# Side-chain requirements of a minibinder against holo-[acyl-carrier-protein] synthase

The binder covers a mostly helical surface of holo-[acyl-carrier-protein] synthase from Halanaerobiaceae. Aromatic and aliphatic side chains form a nonpolar patch there, accompanied by several arginines and lysines, a glutamate and a stretch of loop.

Target sequence: MIGLGIDIVKIERIEKILDRWNNRFKSRIFTEDEISYCSSKARPAQHYAARFAVKEAAVKMLGGTVYSWQDFEVSNDDSGKPGLSLKGETAEIALENGIKNLYVSIAHENDYAIAQVIGEGDS

Starting design, an 80-residue minibinder: MTEEERFALELQEEMIRKGLEEMEKLGAPDFTDYEFQFFLLLVGDEVRDLAGDRLSPEVTERVIAVVSKVHTEALARMRQ

Backbone model:
Amino acid sequence: MIGLGIDIVKIERIEKILDRWNNRFKSRIFTEDEISYCSSKARPAQHYAARFAVKEAAVKMLGGTVYSWQDFEVSNDDSGKPGLSLKGETAEIALENGIKNLYVSIAHENDYAIAQVIGEGDS
Amino acid sequence: MTEEERFALELQEEMIRKGLEEMEKLGAPDFTDYEFQFFLLLVGDEVRDLAGDRLSPEVTERVIAVVSKVHTEALARMRQ
């Protein structure tokens, strides 16, 4: 294990941010695929909050520097299992730190989204 | 004072006021540094949109800098 990050996000705060800024918030933080996924859900704010929590946890795992929030992309596989990919300068830094694999876990309930990100070398 | 300068000051005042109200509504004392960075970026984007062609890009960025400084100072005071 190279690094670990955890984050918790109030879904209501994300909902208020979406109400106030909507597309400005979405386009600053999320990729087009992430926006498409979250906006298709019955409670979009919950899914935006979860992805935001993943990205904040990933930043903590990498040591706190953000190059671009869109360098982080959260996705779900066919079974709904979340994953995280990195691109751009963020991906280069992760590789320089020896990170080869990323693991994501998400939990949520009515009020909060919680995310954990683990960076791992060759294993 | 030029028309550009008057508009810039009016926009600056309005965005400061709106941002302070939003900070209260969003629970600003509890913001992480990352959440506050998002807030500042979002306000700055709004300033650019409202400025449009009425302000030069240089003046627009100066307005954003002043607005951001005031909101940053306000956050520090809220946390004391």
């Amino acid at each position: 294990m190279i690094g670990l990050g955890i984050d918790i996000v109030k879904i209501e705060r994300i909902e208020k941010i979406l109400d106030r800024w909507n597309n400005r918030f979405k386009s600053r933080i999320f990729t087009e695929d992430e926006i498409s996924y979250c906006s298709s859900k019955a409670r979009p704010a919950q899914h935006y909050a979860a992805r935001f929590a993943v990205k904040e946890a990933a930043v903590k795992m990498l040591g706190g520097t953000v190059y671009s929030w869109q360098d982080f992309e959260v996705s779900n596989d066919d079974s709904g299992k979340p994953g995280l990919s990195l691109k751009g300068e963020t991906a280069e830094i992760a590789l320089e730190n020896g990170i080869k694999n990323l693991y994501v876990s998400i939990a949520h309930e009515n009020d909060y989204a919680i995310a954990q990100v683990i960076g791992e070398g060759d294993s | 004072m030029t028309e550009e300068e008057r508009f810039a000051l009016e926009l600056q005042e309005e965005m400061i006021r709106k941002g302070l109200e939003e900070m209260e509504k969003l629970g600003a004392p509890d913001f992480t540094d990352y959440e506050f960075q998002f807030f500042l970026l979002l306000v700055g984007d709004e300033v650019r949109d409202l400025a449009g062609d009425r302000l030069s890009p240089e003046v627009t960025e100066r307005v954003i800098a002043v607005v951001s400084k005031v909101h940053t100072e306000a956050l520090a005071r809220m946390r004391q």

The binder's first helix and the loop after it lie against target residues R13, K16, R20 and W21. Its second helix runs across the nonpolar patch, from the target's V66 and W69 at one end to R24 and R28 at the other. All structures and binding outcomes described here are computational predictions, not measurements. Each variant is made from, and compared with, the best design so far, called the baseline.

## D45->P

Binder residue D45, in the second helix, forms a salt bridge with target R28 and a backbone hydrogen bond with target R24. For the D45->P variant, the predicted binding affinity declines. The binder can no longer be placed with confidence. Proline removes both the negative charge and a backbone amide hydrogen, so either lost pairing or a distorted helix could be responsible.

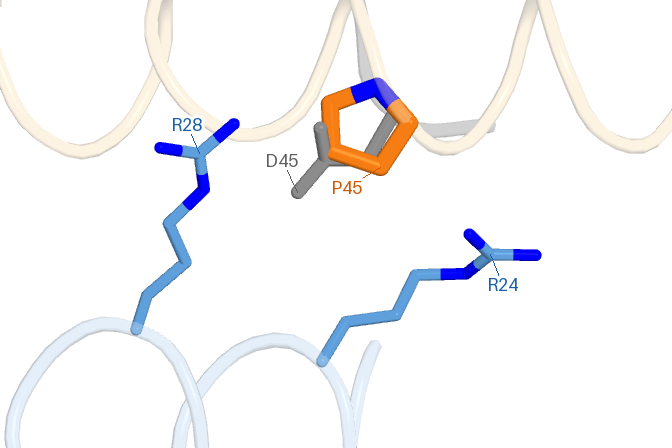
D45->P laid onto the baseline pose, with the old side chain in gray, the new one in orange and target R24 and R28 in blue. In every panel, a dashed line is a polar contact in that particular model; some don't hold up in repeat predictions, and the text doesn't count them.

## E46->I

The binder's neighboring E46 pairs with target R20 and rests against R24. By the model's reckoning, the E46->I variant is a weaker binder than the baseline. No reliable pose emerges, but a short, branched hydrocarbon is plausibly a poor partner for these arginines.

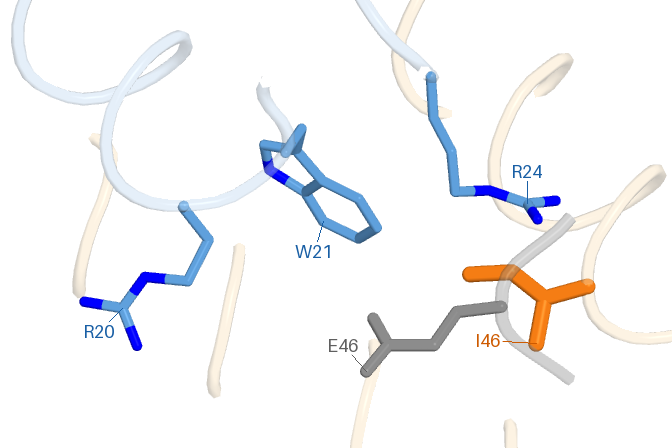
E46->I beside target R20, W21 and R24.

## E46->Y

Tyrosine next replaces the same glutamate, which meets target R20 and R24. The E46->Y variant is predicted to be a worse binder than the baseline, and its placement is uncertain. Since neither an aliphatic nor a polar aromatic residue stands in for glutamate, the charge probably matters.

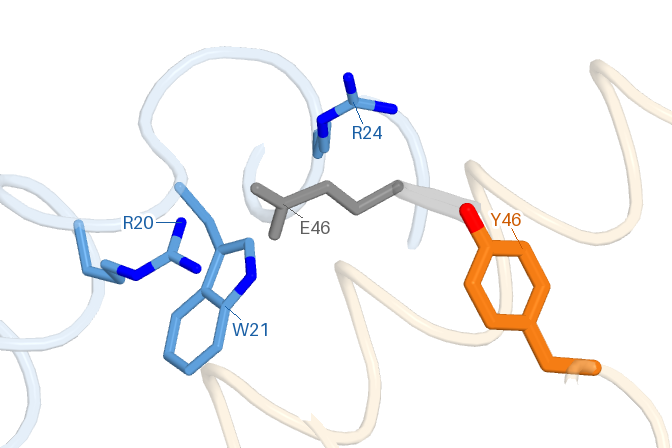
E46->Y laid onto the baseline pose, near target R20, W21 and R24.

## F31->M

F31, in the loop between the binder's first two helices, lies against target R13. With F31->M present, the binder's hold on the target is expected to tighten, and this variant becomes the baseline.

M31 keeps the contact with R13. Elsewhere, binder E22 gains contact with target W21, Y34 with target K60 and F38 with target R28, while D49 stops packing against target R24. A flexible methionine may let the flanking helices settle more favorably than a rigid ring does.

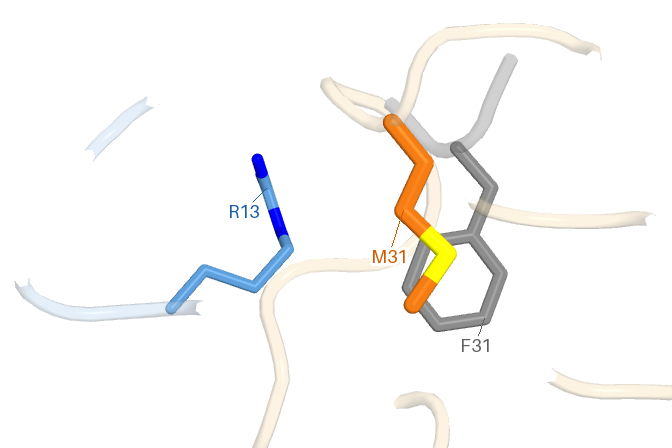
F31->M next to target R13.

## D45->K

In the new baseline, binder D45 retains its salt bridge with target R28. The modelled D45->K variant engages the target far less strongly than the baseline does. It has no dependable pose, likely because reversing the charge turns attraction to R28 into repulsion.

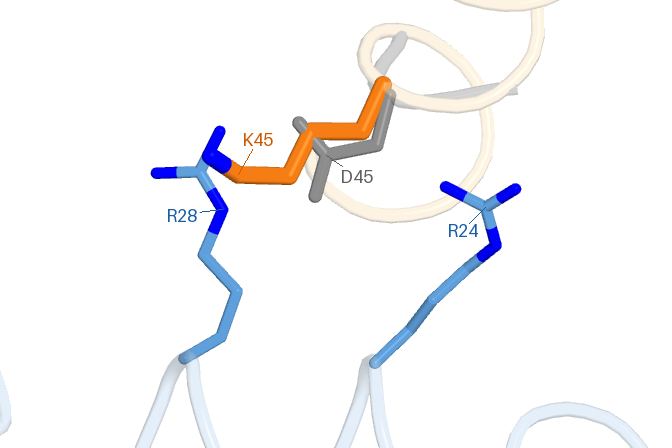
D45->K superimposed on the baseline pose, with target R24 and R28.

## E35->D

E35, in the binder's second helix, forms a salt bridge with target R13, touches F52 and sits near the like-charged E56. For the E35->D variant, the computed affinity declines sharply, and the bound arrangement is unresolved. Aspartate preserves the charge but is one methylene shorter, which suggests that the acid needs glutamate's reach to pair with R13 while touching F52.

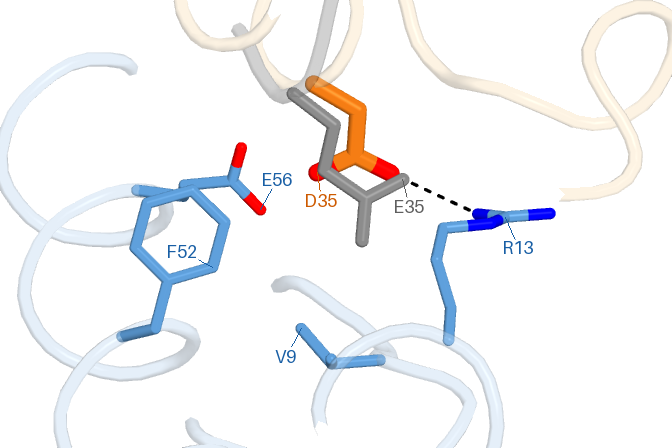
E35->D among target V9, R13, F52 and E56.

## L42->A

L42, farther along the binder's second helix, nestles against target W21, R24 and F25. By the model's reckoning, the L42->A variant is a much weaker binder than the baseline. Its contacts cannot be assigned reliably, but a methyl group presumably leaves empty the space that leucine fills against the aromatic rings.

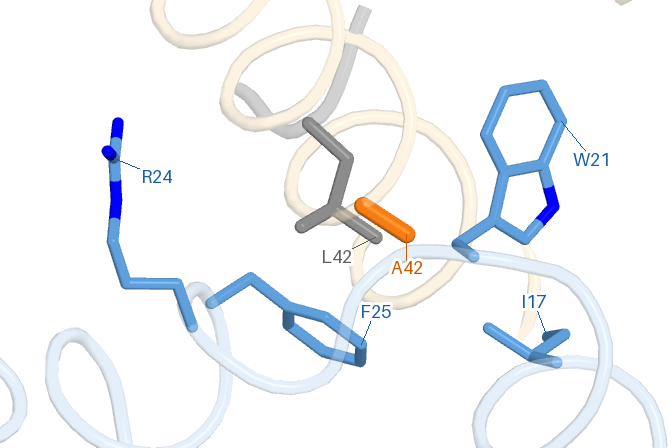
L42->A facing target I17, W21, R24 and F25.

## L42->E

This substitution puts an acid where binder L42 meets target W21, R24 and F25. The L42->E variant is predicted to be a far worse binder than the baseline, with no convincing pose. Although R24 is close, the cost of burying a carboxylate against nonpolar rings probably outweighs any pairing. Together with the alanine result, this points to a need for hydrophobic bulk.

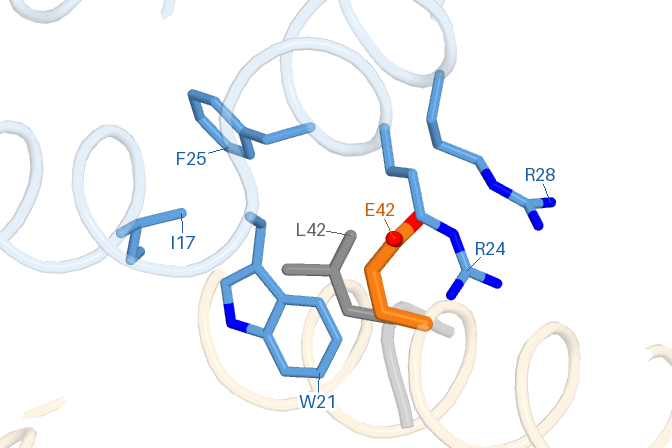
L42->E with target I17, W21, R24, F25 and R28.

## Y34->V

Y34, early in the binder's second helix, contacts target E56, V59, K60, G64, V66 and W69, and hydrogen-bonds to the backbone of G64. With Y34->V present, the binder's hold is expected to loosen greatly. The model cannot position this variant confidently. Valine has neither the broad ring nor the hydroxyl, and either loss could contribute.

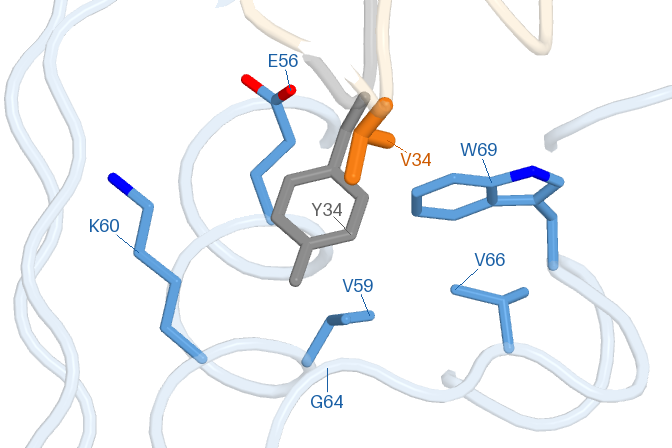
Y34->V surrounded by target E56, V59, K60, G64, V66 and W69.

## F38->V

One helical turn along, binder F38 presses against target F25, R28 and I29. In the prediction, the F38->V variant engages the target far more strongly than the baseline does. It becomes the new baseline, carrying both M31 and V38.

V38 keeps target F25 and I29, gives up R28 and picks up F52 and W69, so its partners are now all hydrophobic. The compact side chain may seat in this patch more comfortably than phenylalanine, whose ring is perhaps too large for the space.

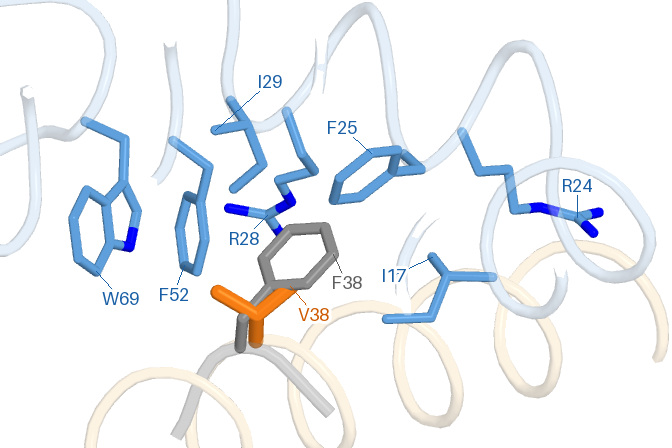
F38->V amid target I17, R24, F25, R28, I29, F52 and W69.

## E22->K

E22, in the binder's first helix, lies against target R20 and W21 and forms a salt bridge with the arginine. For the E22->K variant, the predicted affinity declines steeply. K22 still touches both residues, but now places a positive charge beside R20. With those contacts preserved, repulsion is the likely cause.

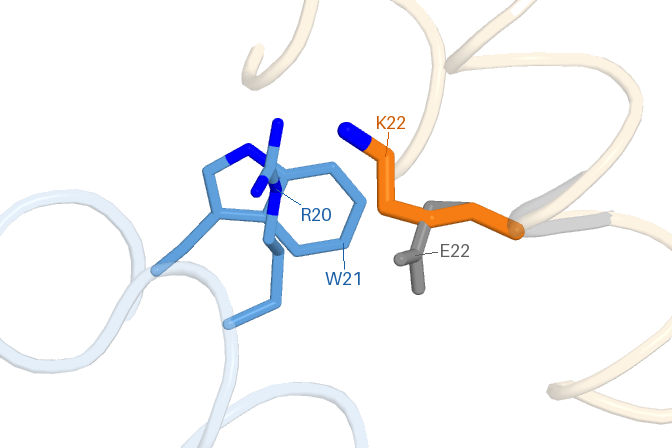
E22->K beside target R20 and W21.

## D45->Y

Binder D45 now rests on target R24 as well as pairing with R28. By the model's reckoning, the D45->Y variant is a much weaker binder than the baseline, and it yields no trustworthy complex. Aromatic rings can stack on arginine, but that possibility apparently does not make up for the carboxylate here.

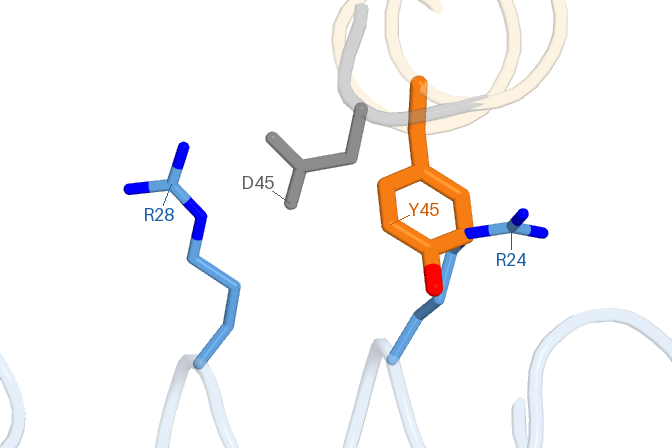
D45->Y overlaid on the baseline pose, near target R24 and R28.

## F39->D

F39, in the binder's second helix, packs against target W21. The F39->D variant is predicted to be a worse binder than the baseline.

D39 forms a salt bridge with target R20 and a hydrogen bond with W21. Binder D30 gains a backbone hydrogen bond with target R13, and binder V43 and E46 come against W21. However, binder E22 loses its bridge to R20, and both E22 and L26 lose contact with W21. The new polar interactions seem to displace existing ones, and may not repay the cost of stripping water from aspartate.

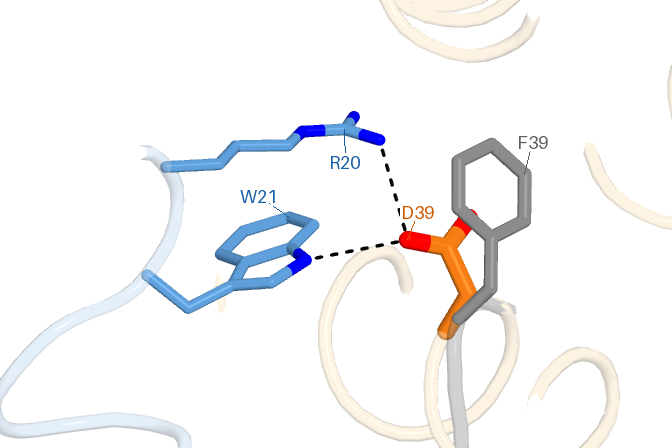
F39->D with target R20 and W21.

## F39->I

Isoleucine now takes the place of the binder's F39 ring against target W21. With F39->I present, the binder's hold is expected to stay about the same, and the baseline keeps F39. I39 touches target I17 as well as W21. The position appears to favor a nonpolar side chain without requiring an aromatic one.

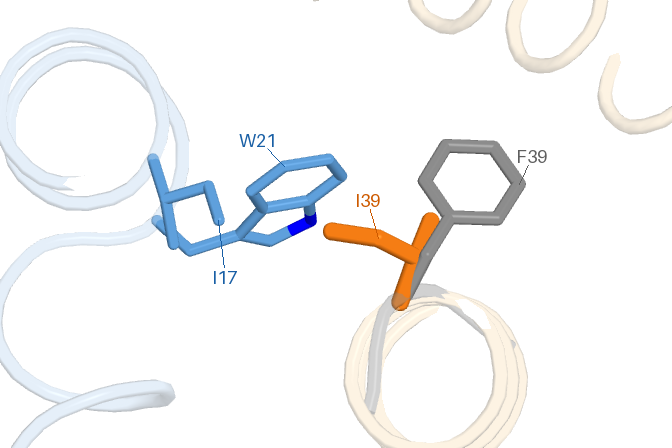
F39->I next to target I17 and W21.

## E22->A

This substitution shortens binder E22, which contacts target W21 and pairs with R20. The modelled E22->A variant engages the target about as strongly as the baseline does, and is not carried forward. A22 only grazes the two residues. The salt bridge thus seems to bring little net benefit, and the lysine penalty more likely reflects the added positive charge than the missing acid.

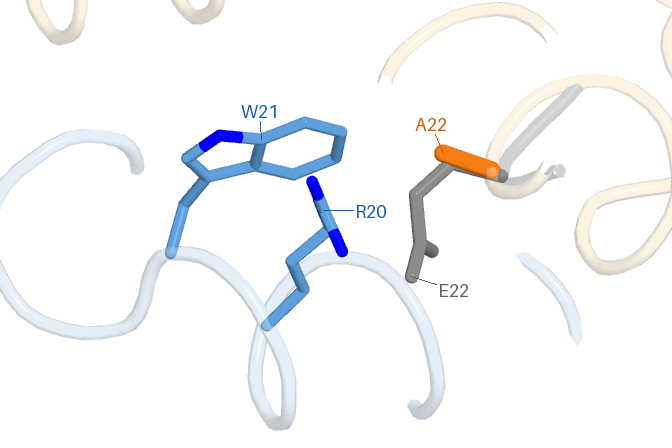
E22->A near target R20 and W21.

## E22->W, Y34->L and L42->W

Three binder residues change together: E22, beside target R20 and W21; Y34, which spans target residues from E56 to W69 and bonds to G64; and L42, against target W21, R24 and F25. For this variant, the computed affinity declines sharply.

No credible pose results, and no single substitution can be blamed. Leucine lacks tyrosine's ring and hydroxyl, as valine does, while either tryptophan could crowd the surface around target W21.

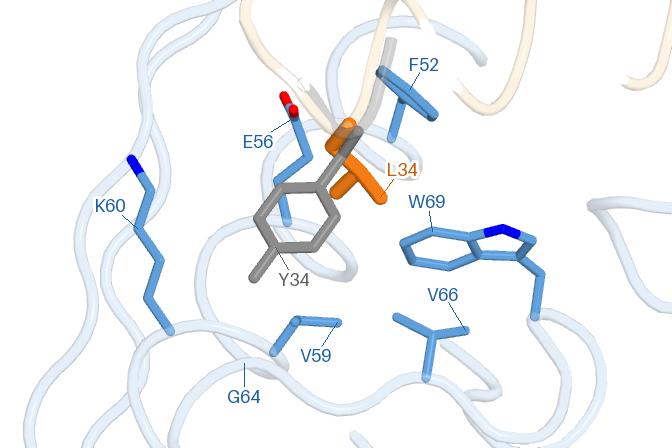
Y34->L with target F52, E56, V59, K60, G64, V66 and W69.

## D45->T

Threonine, small and polar, replaces binder D45 at its contact with target R24 and its salt bridge with R28. By the model's reckoning, the D45->T variant is a far weaker binder than the baseline, and its binding geometry is uncertain. Proline, lysine, tyrosine and threonine differ widely in shape, so their shared lack of negative charge is the simplest explanation.

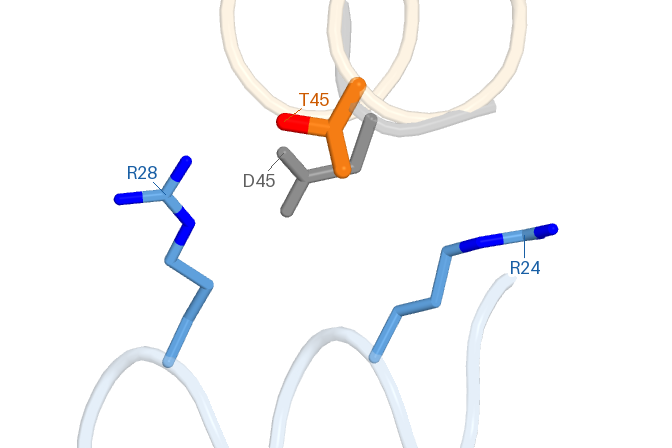
D45->T laid onto the baseline pose, with target R24 and R28.

## E22->M, T32->S and L41->M

In the baseline, binder E22 meets target R20 and W21, loop residue T32 hydrogen-bonds to target E56, and L41 in the second helix just brushes target R28. The variant with all three substitutions is predicted to be a better binder than the baseline, and replaces it.

M22 lies against target K16, R20 and W21, S32 keeps the bond to E56, and M41 makes fuller contact with R28. Binder L26 loses its contact with W21. The methionines may help by lying along the hydrocarbon portions of the basic side chains, although the effect of each substitution is not isolated.

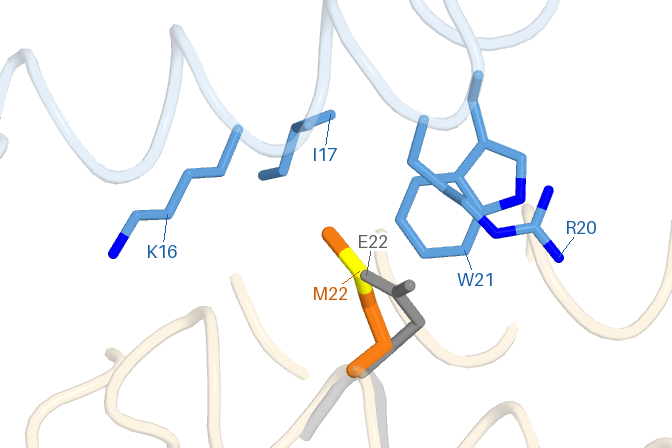
E22->M among target K16, I17, R20 and W21.

## The design combining E22->M, F31->M, T32->S, F38->V and L41->M

The best design overall carries these five substitutions. It is predicted to bind far better than the starting design, and its interface is modelled with confidence.

Final sequence: MTEEERFALELQEEMIRKGLEMMEKLGAPDMSDYEFQVFLMLVGDEVRDLAGDRLSPEVTERVIAVVSKVHTEALARMRQ

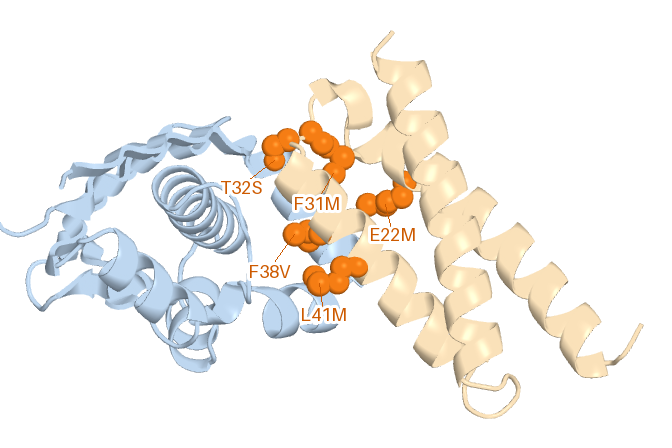
The whole final complex, with the target in pale blue, the binder in pale orange and the side chains that differ from the start as orange spheres.

The predictions favor a binder whose second helix presents well-fitted nonpolar side chains. Tyrosine at position 34 covers the region around target V66 and W69 and bonds to the G64 backbone. A compact valine at 38 suits target F25, I29, F52 and W69. Leucine at 42 and either phenylalanine or isoleucine at 39 cover target W21.

Around this core, the predictions favor acids facing the target's arginines: binder E35, at its full length, toward R13, D45 toward R28 and E46 toward R20. Methionine is preferred to phenylalanine at 31. Binder M22, S32 and M41 are favored as a group, and position 22 does not need its acid.

The changes to avoid, by the same predictions, are positive charge at binder positions 22 and 45, acids at 39 and 42, loss of the acids at 45 and 46, and smaller side chains at 34, 35 and 42.